Side-chain substitutions in a minibinder against a Bacillota nitroreductase family protein

The starting design is a 63-residue minibinder that lays a strand and two helices against its target, a nitroreductase family protein from Bacillota.

Target sequence: SAKLLLVYLADCHKWYEAYKDIDLNPRQPELGDFLLAVDDALIASENAVIAAQSLGIGSCYIGDVMENREEISKLLHLPDYVFPAALLVFGYPTTQQQKRQKPQRANLKDIVFENSYHDMNAQEREAMLETFYNRKYNSSFAHEMNRSVKAYLKHYEKKDG

Starting design: MSSVVEVPLDPENPILKELVKIIIKILKKNGDDDDDEAAAIIAEVVEDDDDFDEEDKEFLSSF

The two are predicted to dock like this:
């Protein structure tokens, strides 16, 4: 089956270099420029997902792309101010994958609030986590979540400088 | 602004092979049940490629 990998990039480099080329003396890209570039990349990647779906082509996002940016940047020869924001894997699903259904991870009441934010209490947050992970909240579940968060924070600290 | 790098699934593409190795590393560290479709697609990419070791192939099939 046809399969393709797309690495979507938050790209501040080309506009910055273009403005330098015409002597506009642009300021260096900053956090706000980066966040807007990430937004652009994610929007473009989701458009690709929707387009692929219309053709019967499945897609999956690979997480932690930003956490591995140094290796990806070296591999793809990315210049300064270009960051990998999303990695999509495309392929045709098997018949078994097409028939398999995954439970929804979040209830709408936990993510859609009418008119203003609803600040959950502790019991609501526990129920949300039980639904999200499809299991009862208990000490074993809390331990597993804590270990996962610690692993993520340790990884992020190495990359944050 | 955004850009995209397209990496075709050509078994002779060295960029693909290196990117797939990074993907496998990501899945080993933080993969979960939502990654089974990605793991299956990657498993097909590496299935007949001797440049990938059997440990990685077995890992991808474990999702």

The binder's strand pairs with the target strand running through Leu5, Val7 and Leu9. Its first helix covers target Ile62, Leu75 and Leu87, and its second lies against target Cys60 and Val89, with salt bridges nearby. All structures and binding effects here are computed, not measured, and may be mistaken. Each mutant is compared with the current lead, initially the starting design.

The first mutant changes glutamate 6 to isoleucine and glutamate 37 to aspartate, with no predicted change from the current lead. Ile6 keeps contact with target Leu6 but loses Leu4. Asp37 stays against target Cys60 and adds a salt bridge to Arg100, without net benefit.

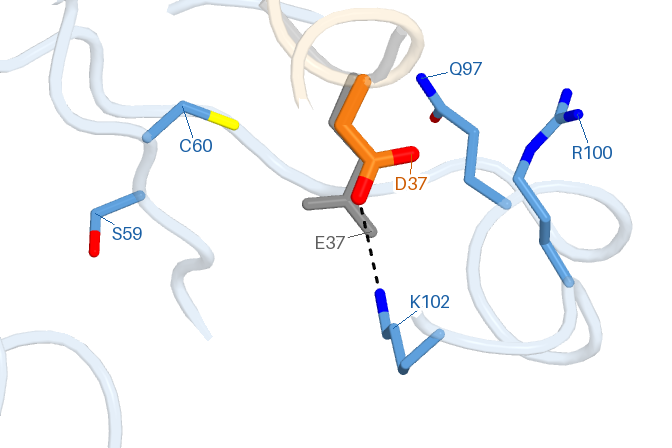
Glutamate 37 to aspartate near target Cys60 and Arg100, with the old side chain gray, the new one orange and target residues blue. In every panel, a dashed line is a polar contact in that particular model; the discussion ignores those that don't recur across predictions.

For leucine 9 to tyrosine with lysine 25 to aspartate, the computed verdict is neutral. Tyr9 adds hydrogen bonds to the backbone of target Lys3 and Phe90, while Asp25 forfeits the salt bridge to target Glu71. The effects may cancel, or both may be small.

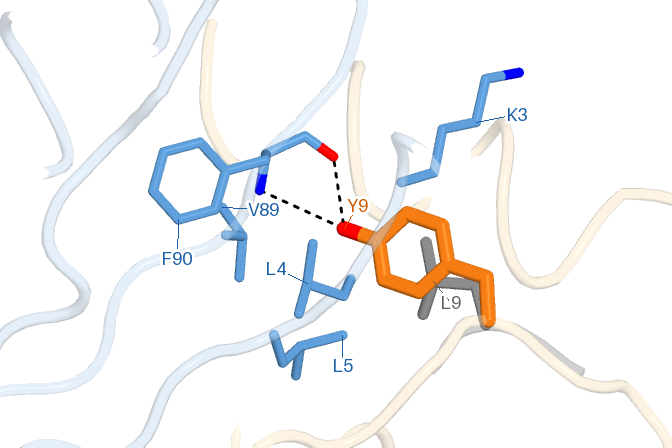
Leucine 9 to tyrosine beside target Lys3, Leu5 and Phe90.

Substituting aspartate 36 to valine and glutamate 44 to aspartate leaves predicted affinity about the same. Val36 rests against target Arg100 instead of pairing with its charge, and the shorter Asp44 loses the bridge to target Lys3. Neither salt bridge appears essential.

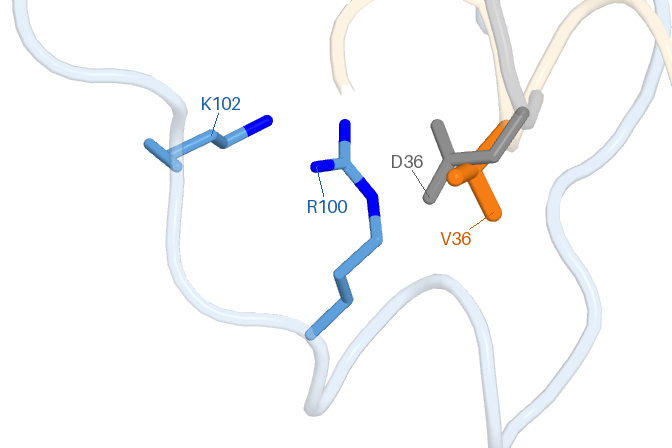
Aspartate 36 to valine beside target Arg100 and Lys102.

Following leucine 9 to methionine and aspartate 34 to glycine, the modelled complex is about equally stable. Met9 covers target Lys3, Leu4 and Leu5 as leucine does. Gly34 gives up a salt bridge to target Arg105, apparently at little cost.

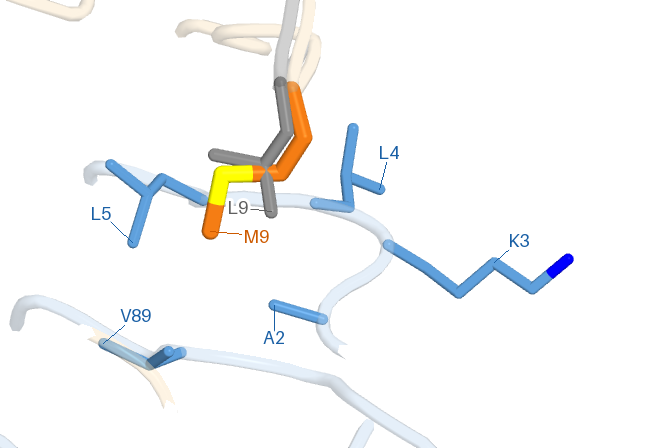
Leucine 9 to methionine beside target Lys3, Leu4 and Leu5.

Valine 7 to phenylalanine with isoleucine 15 to valine is predicted to match the current lead. Phe7 retains the backbone hydrogen bond to target Leu5 and adds packing against Leu5, Val7 and Leu76. Val15 still meets target Leu75. The contacts do not explain why the extra packing brings no gain.

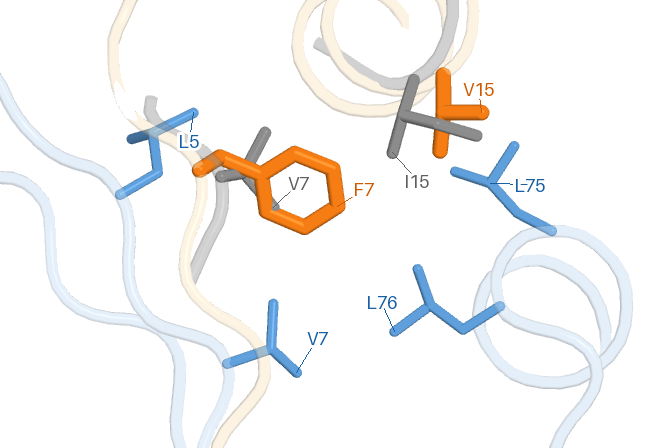
Valine 7 to phenylalanine and isoleucine 15 to valine near target Leu5, Val7, Leu75 and Leu76.

With leucine 9 to phenylalanine and glutamate 44 to leucine, the prediction is again neutral. Phe9 keeps leucine's packing and adds a backbone hydrogen bond to target Lys3, while Leu44 trades its salt bridge with that lysine for nonpolar contact. Position 9 seems to accept various large hydrophobic side chains.

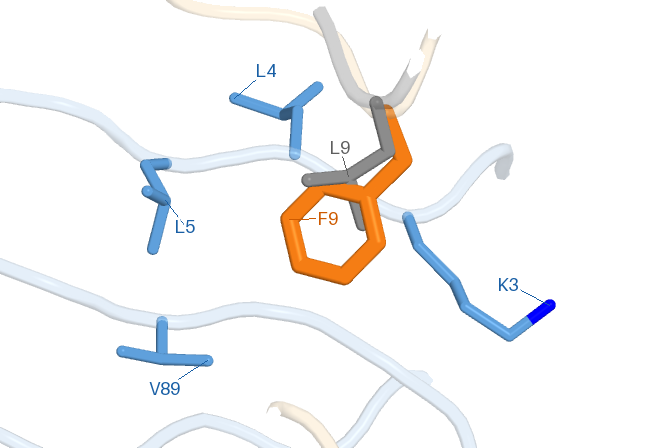
Leucine 9 to phenylalanine beside target Lys3, Leu4 and Leu5.

Changing valine 7 to isoleucine and glutamate 18 to arginine has no appreciable effect on predicted affinity. Ile7 adds packing against target Leu5. Arg18 lies against target Leu75 as glutamate does, suggesting that this contact does not depend on charge.

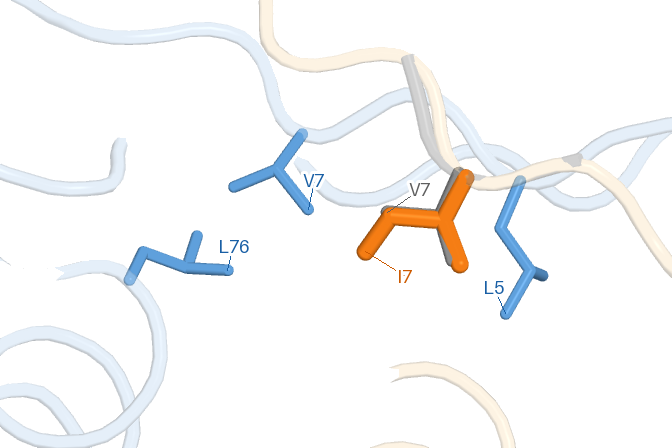
Valine 7 to isoleucine near target Leu5, Val7 and Leu76.

After methionine 1 to histidine and isoleucine 23 to serine, the complex is predicted to be less stable. His1 keeps its backbone hydrogen bonds but exchanges contact with target Lys14 for Ala37. Small, polar Ser23 loses target Leu5 and only grazes Ile62 and Leu87, which binder Leu19 also leaves. Poorer cover of this hydrophobic patch is a plausible cause, though His1 may contribute.

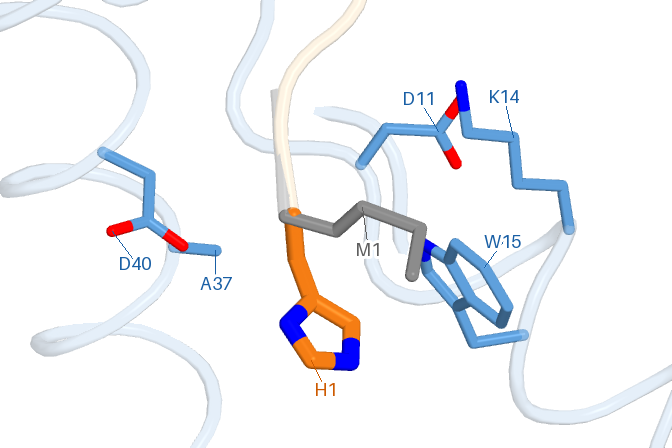
Methionine 1 to histidine among target Asp11, Lys14, Trp15, Ala37 and Asp40.

Valine 7 to phenylalanine with aspartate 35 to tyrosine is a predicted improvement and becomes the current lead. Phe7 again reaches target Leu5, Val7 and Leu76. Whereas Asp35 only brushes target Tyr61, Tyr35 packs against Cys60 and Ile62 and hydrogen-bonds to the Gly63 backbone, using both its ring and its polar character. Binder Lys29 also gains a salt bridge to target Asp64. The earlier neutral mutant containing Phe7 points toward tyrosine, but neither substitution is tested alone.

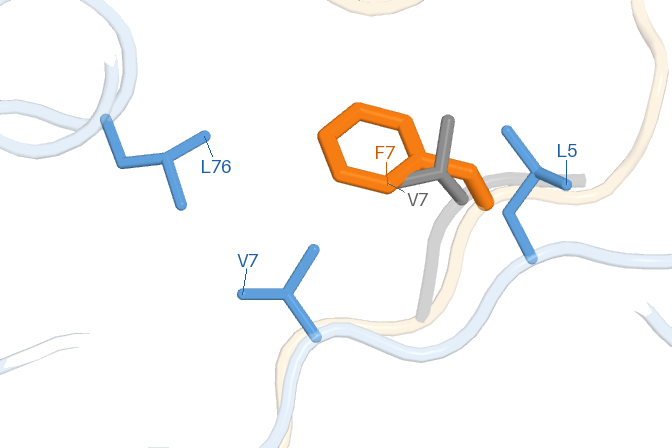
Valine 7 to phenylalanine beside target Leu5, Val7 and Leu76.

For leucine 9 to methionine with aspartate 34 to proline, the computed verdict is strongly unfavorable. Met9 preserves leucine's contacts. Pro34 stays against target Pro103 but loses the bridge that Asp34 now makes to Arg100, and binder Leu16, Ala38 and Ile42 lose packing. Since Met9 and Gly34 are tolerated together earlier, proline's rigid backbone may be disturbing the loop that carries Tyr35.

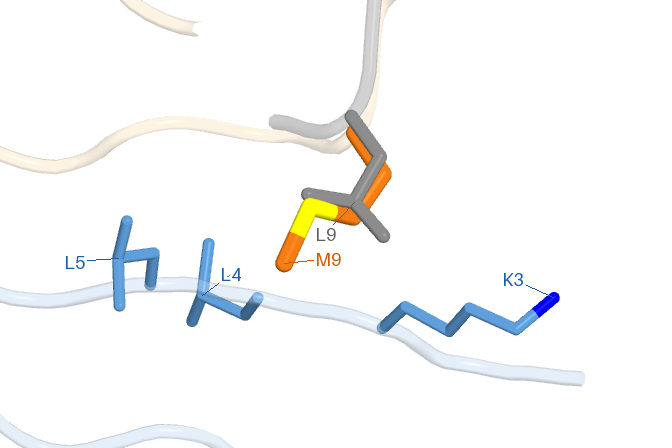
Leucine 9 to methionine against target Lys3, Leu4 and Leu5.

Reverting phenylalanine 7 to valine while changing aspartate 33 to tryptophan reduces predicted affinity. Val7 keeps the backbone pairing but loses the ring's packing on target Leu5, Val7 and Leu76. Trp33 finds no lasting partner, where aspartate grazes target Arg100. Phe7 may therefore matter in this lead, although an exposed tryptophan could also be costly.

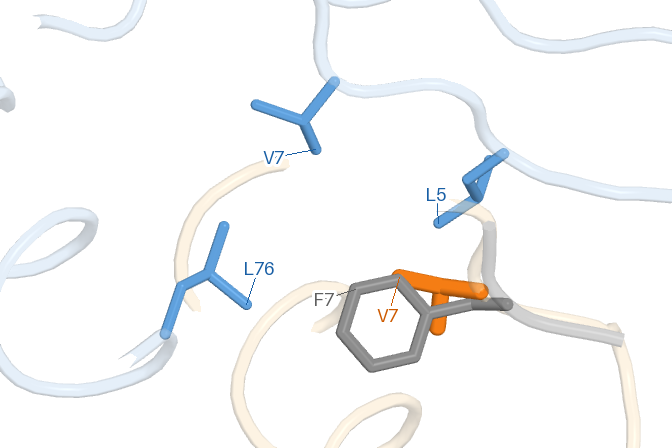
Phenylalanine 7 to valine near target Leu5, Val7 and Leu76.

Following aspartate 33 to glycine and isoleucine 41 to tyrosine, the modelled complex is less stable. Position 33 remains marginal to the interface. Tyr41 keeps target Val89, leaves Gly91 and extends to Lys3, Leu4 and Leu5, while binder Glu6, Leu16 and Glu37 lose contacts. The ring may crowd its neighbors, or glycine may loosen the loop.

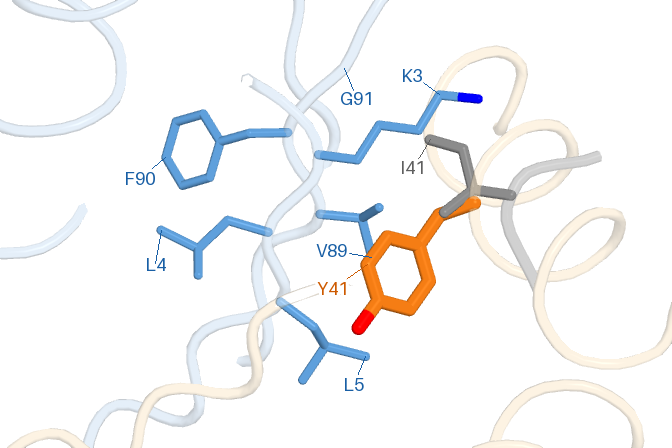
Isoleucine 41 to tyrosine among target Lys3, Leu4, Leu5 and Val89.

Aspartate 33 to histidine with glutamate 37 to serine is predicted to equal the current lead. His33 has no persistent target contact. Ser37 gives up glutamate's packing on target Pro93 and Gln97, retaining only light contact with Cys60 and Gln97, so glutamate seems to contribute little here.

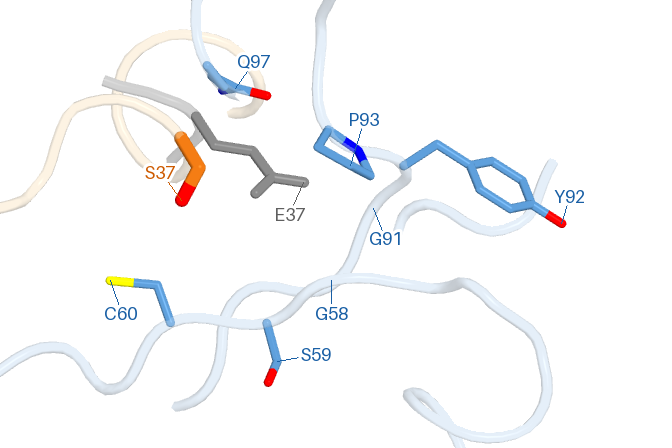
Glutamate 37 to serine near target Cys60, Pro93 and Gln97.

For glutamate 37 to leucine with isoleucine 41 to valine, the predicted verdict is favorable, and both are carried forward in the current lead. Leu37 leaves target Gln97 and settles against Gly58, Val89, Gly91 and Pro93, a largely nonpolar surface better suited to leucine than to a carboxylate. Val41 keeps target Val89 but releases Gly91, perhaps making room for leucine. The gain belongs to the pair.

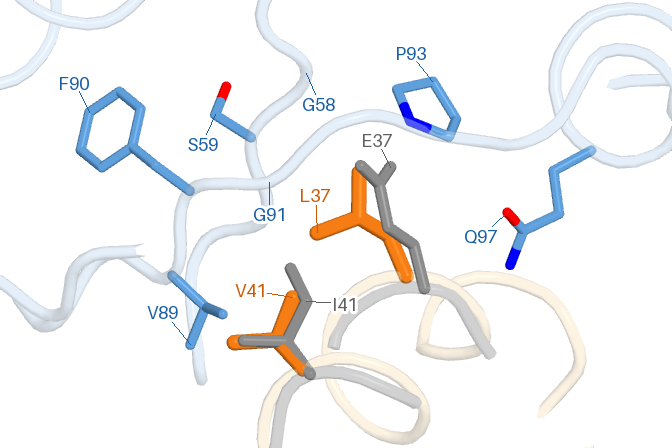
Glutamate 37 to leucine and isoleucine 41 to valine near target Gly58, Val89, Gly91 and Pro93.

Substituting phenylalanine 7 to arginine and glutamate 18 to aspartate sharply reduces predicted affinity. Arg7 loses both the ring's packing and the backbone hydrogen bond to target Leu5, and binder Ser2, Leu19 and Ile23 also lose contacts. Asp18 still meets target Leu75. A charge at a hydrophobic site, disrupting the strand pairing, is the likelier explanation.

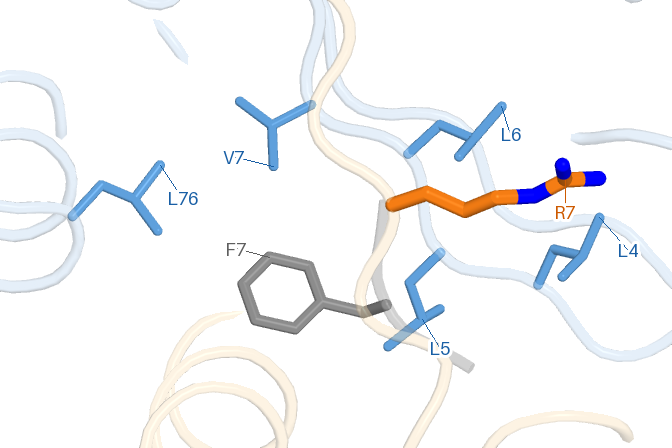
Phenylalanine 7 to arginine beside target Leu5, Val7 and Leu76.

After serine 2 to alanine and isoleucine 15 to threonine, the complex is predicted to be about equally stable. Ala2 keeps serine's packing on target Asp40 and Ala41 and its hydrogen bond to Lys14, which uses the binder backbone and needs no hydroxyl. Thr15 still meets target Leu75. The current lead is retained.

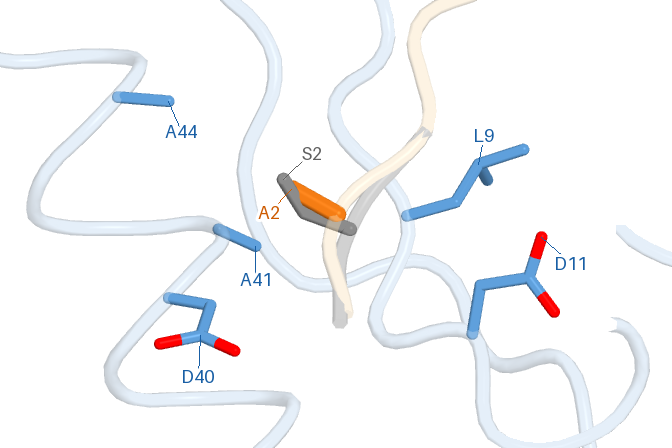
Serine 2 to alanine near target Asp40 and Ala41.

The best design overall carries Phe7, Tyr35, Leu37 and Val41. It is predicted to bind far better than the starting design, and its interface is modelled with confidence.

Final design: MSSVVEFPLDPENPILKELVKIIIKILKKNGDDDYDLAAAVIAEVVEDDDDFDEEDKEFLSSF

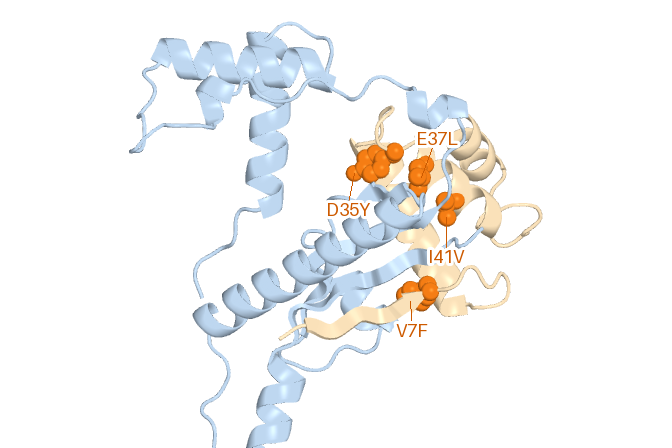
The final complex, with the target pale blue, the binder pale orange and side chains that differ from the start as orange spheres.

The predictions favor a binder that preserves backbone pairing with the target's first strand and covers the nonpolar surfaces beside it. Binder position 7 suits a hydrophobic side chain, with phenylalanine reaching target Leu5, Val7 and Leu76, and position 23 appears to need one against target Ile62 and Leu87. Tyrosine at 35 offers packing and a hydrogen bond along target Cys60 to Gly63, while leucine at 37 with a compact valine at 41 fits the surface around target Val89. Binder positions 2, 9, 15 and 18 tolerate some variation, and added or lost salt bridges at the rim seem to matter little. The predictions argue most strongly against arginine at 7 and proline at 34, and more tentatively against serine at 23 and a bulky ring at 41, although each is seen only alongside another substitution.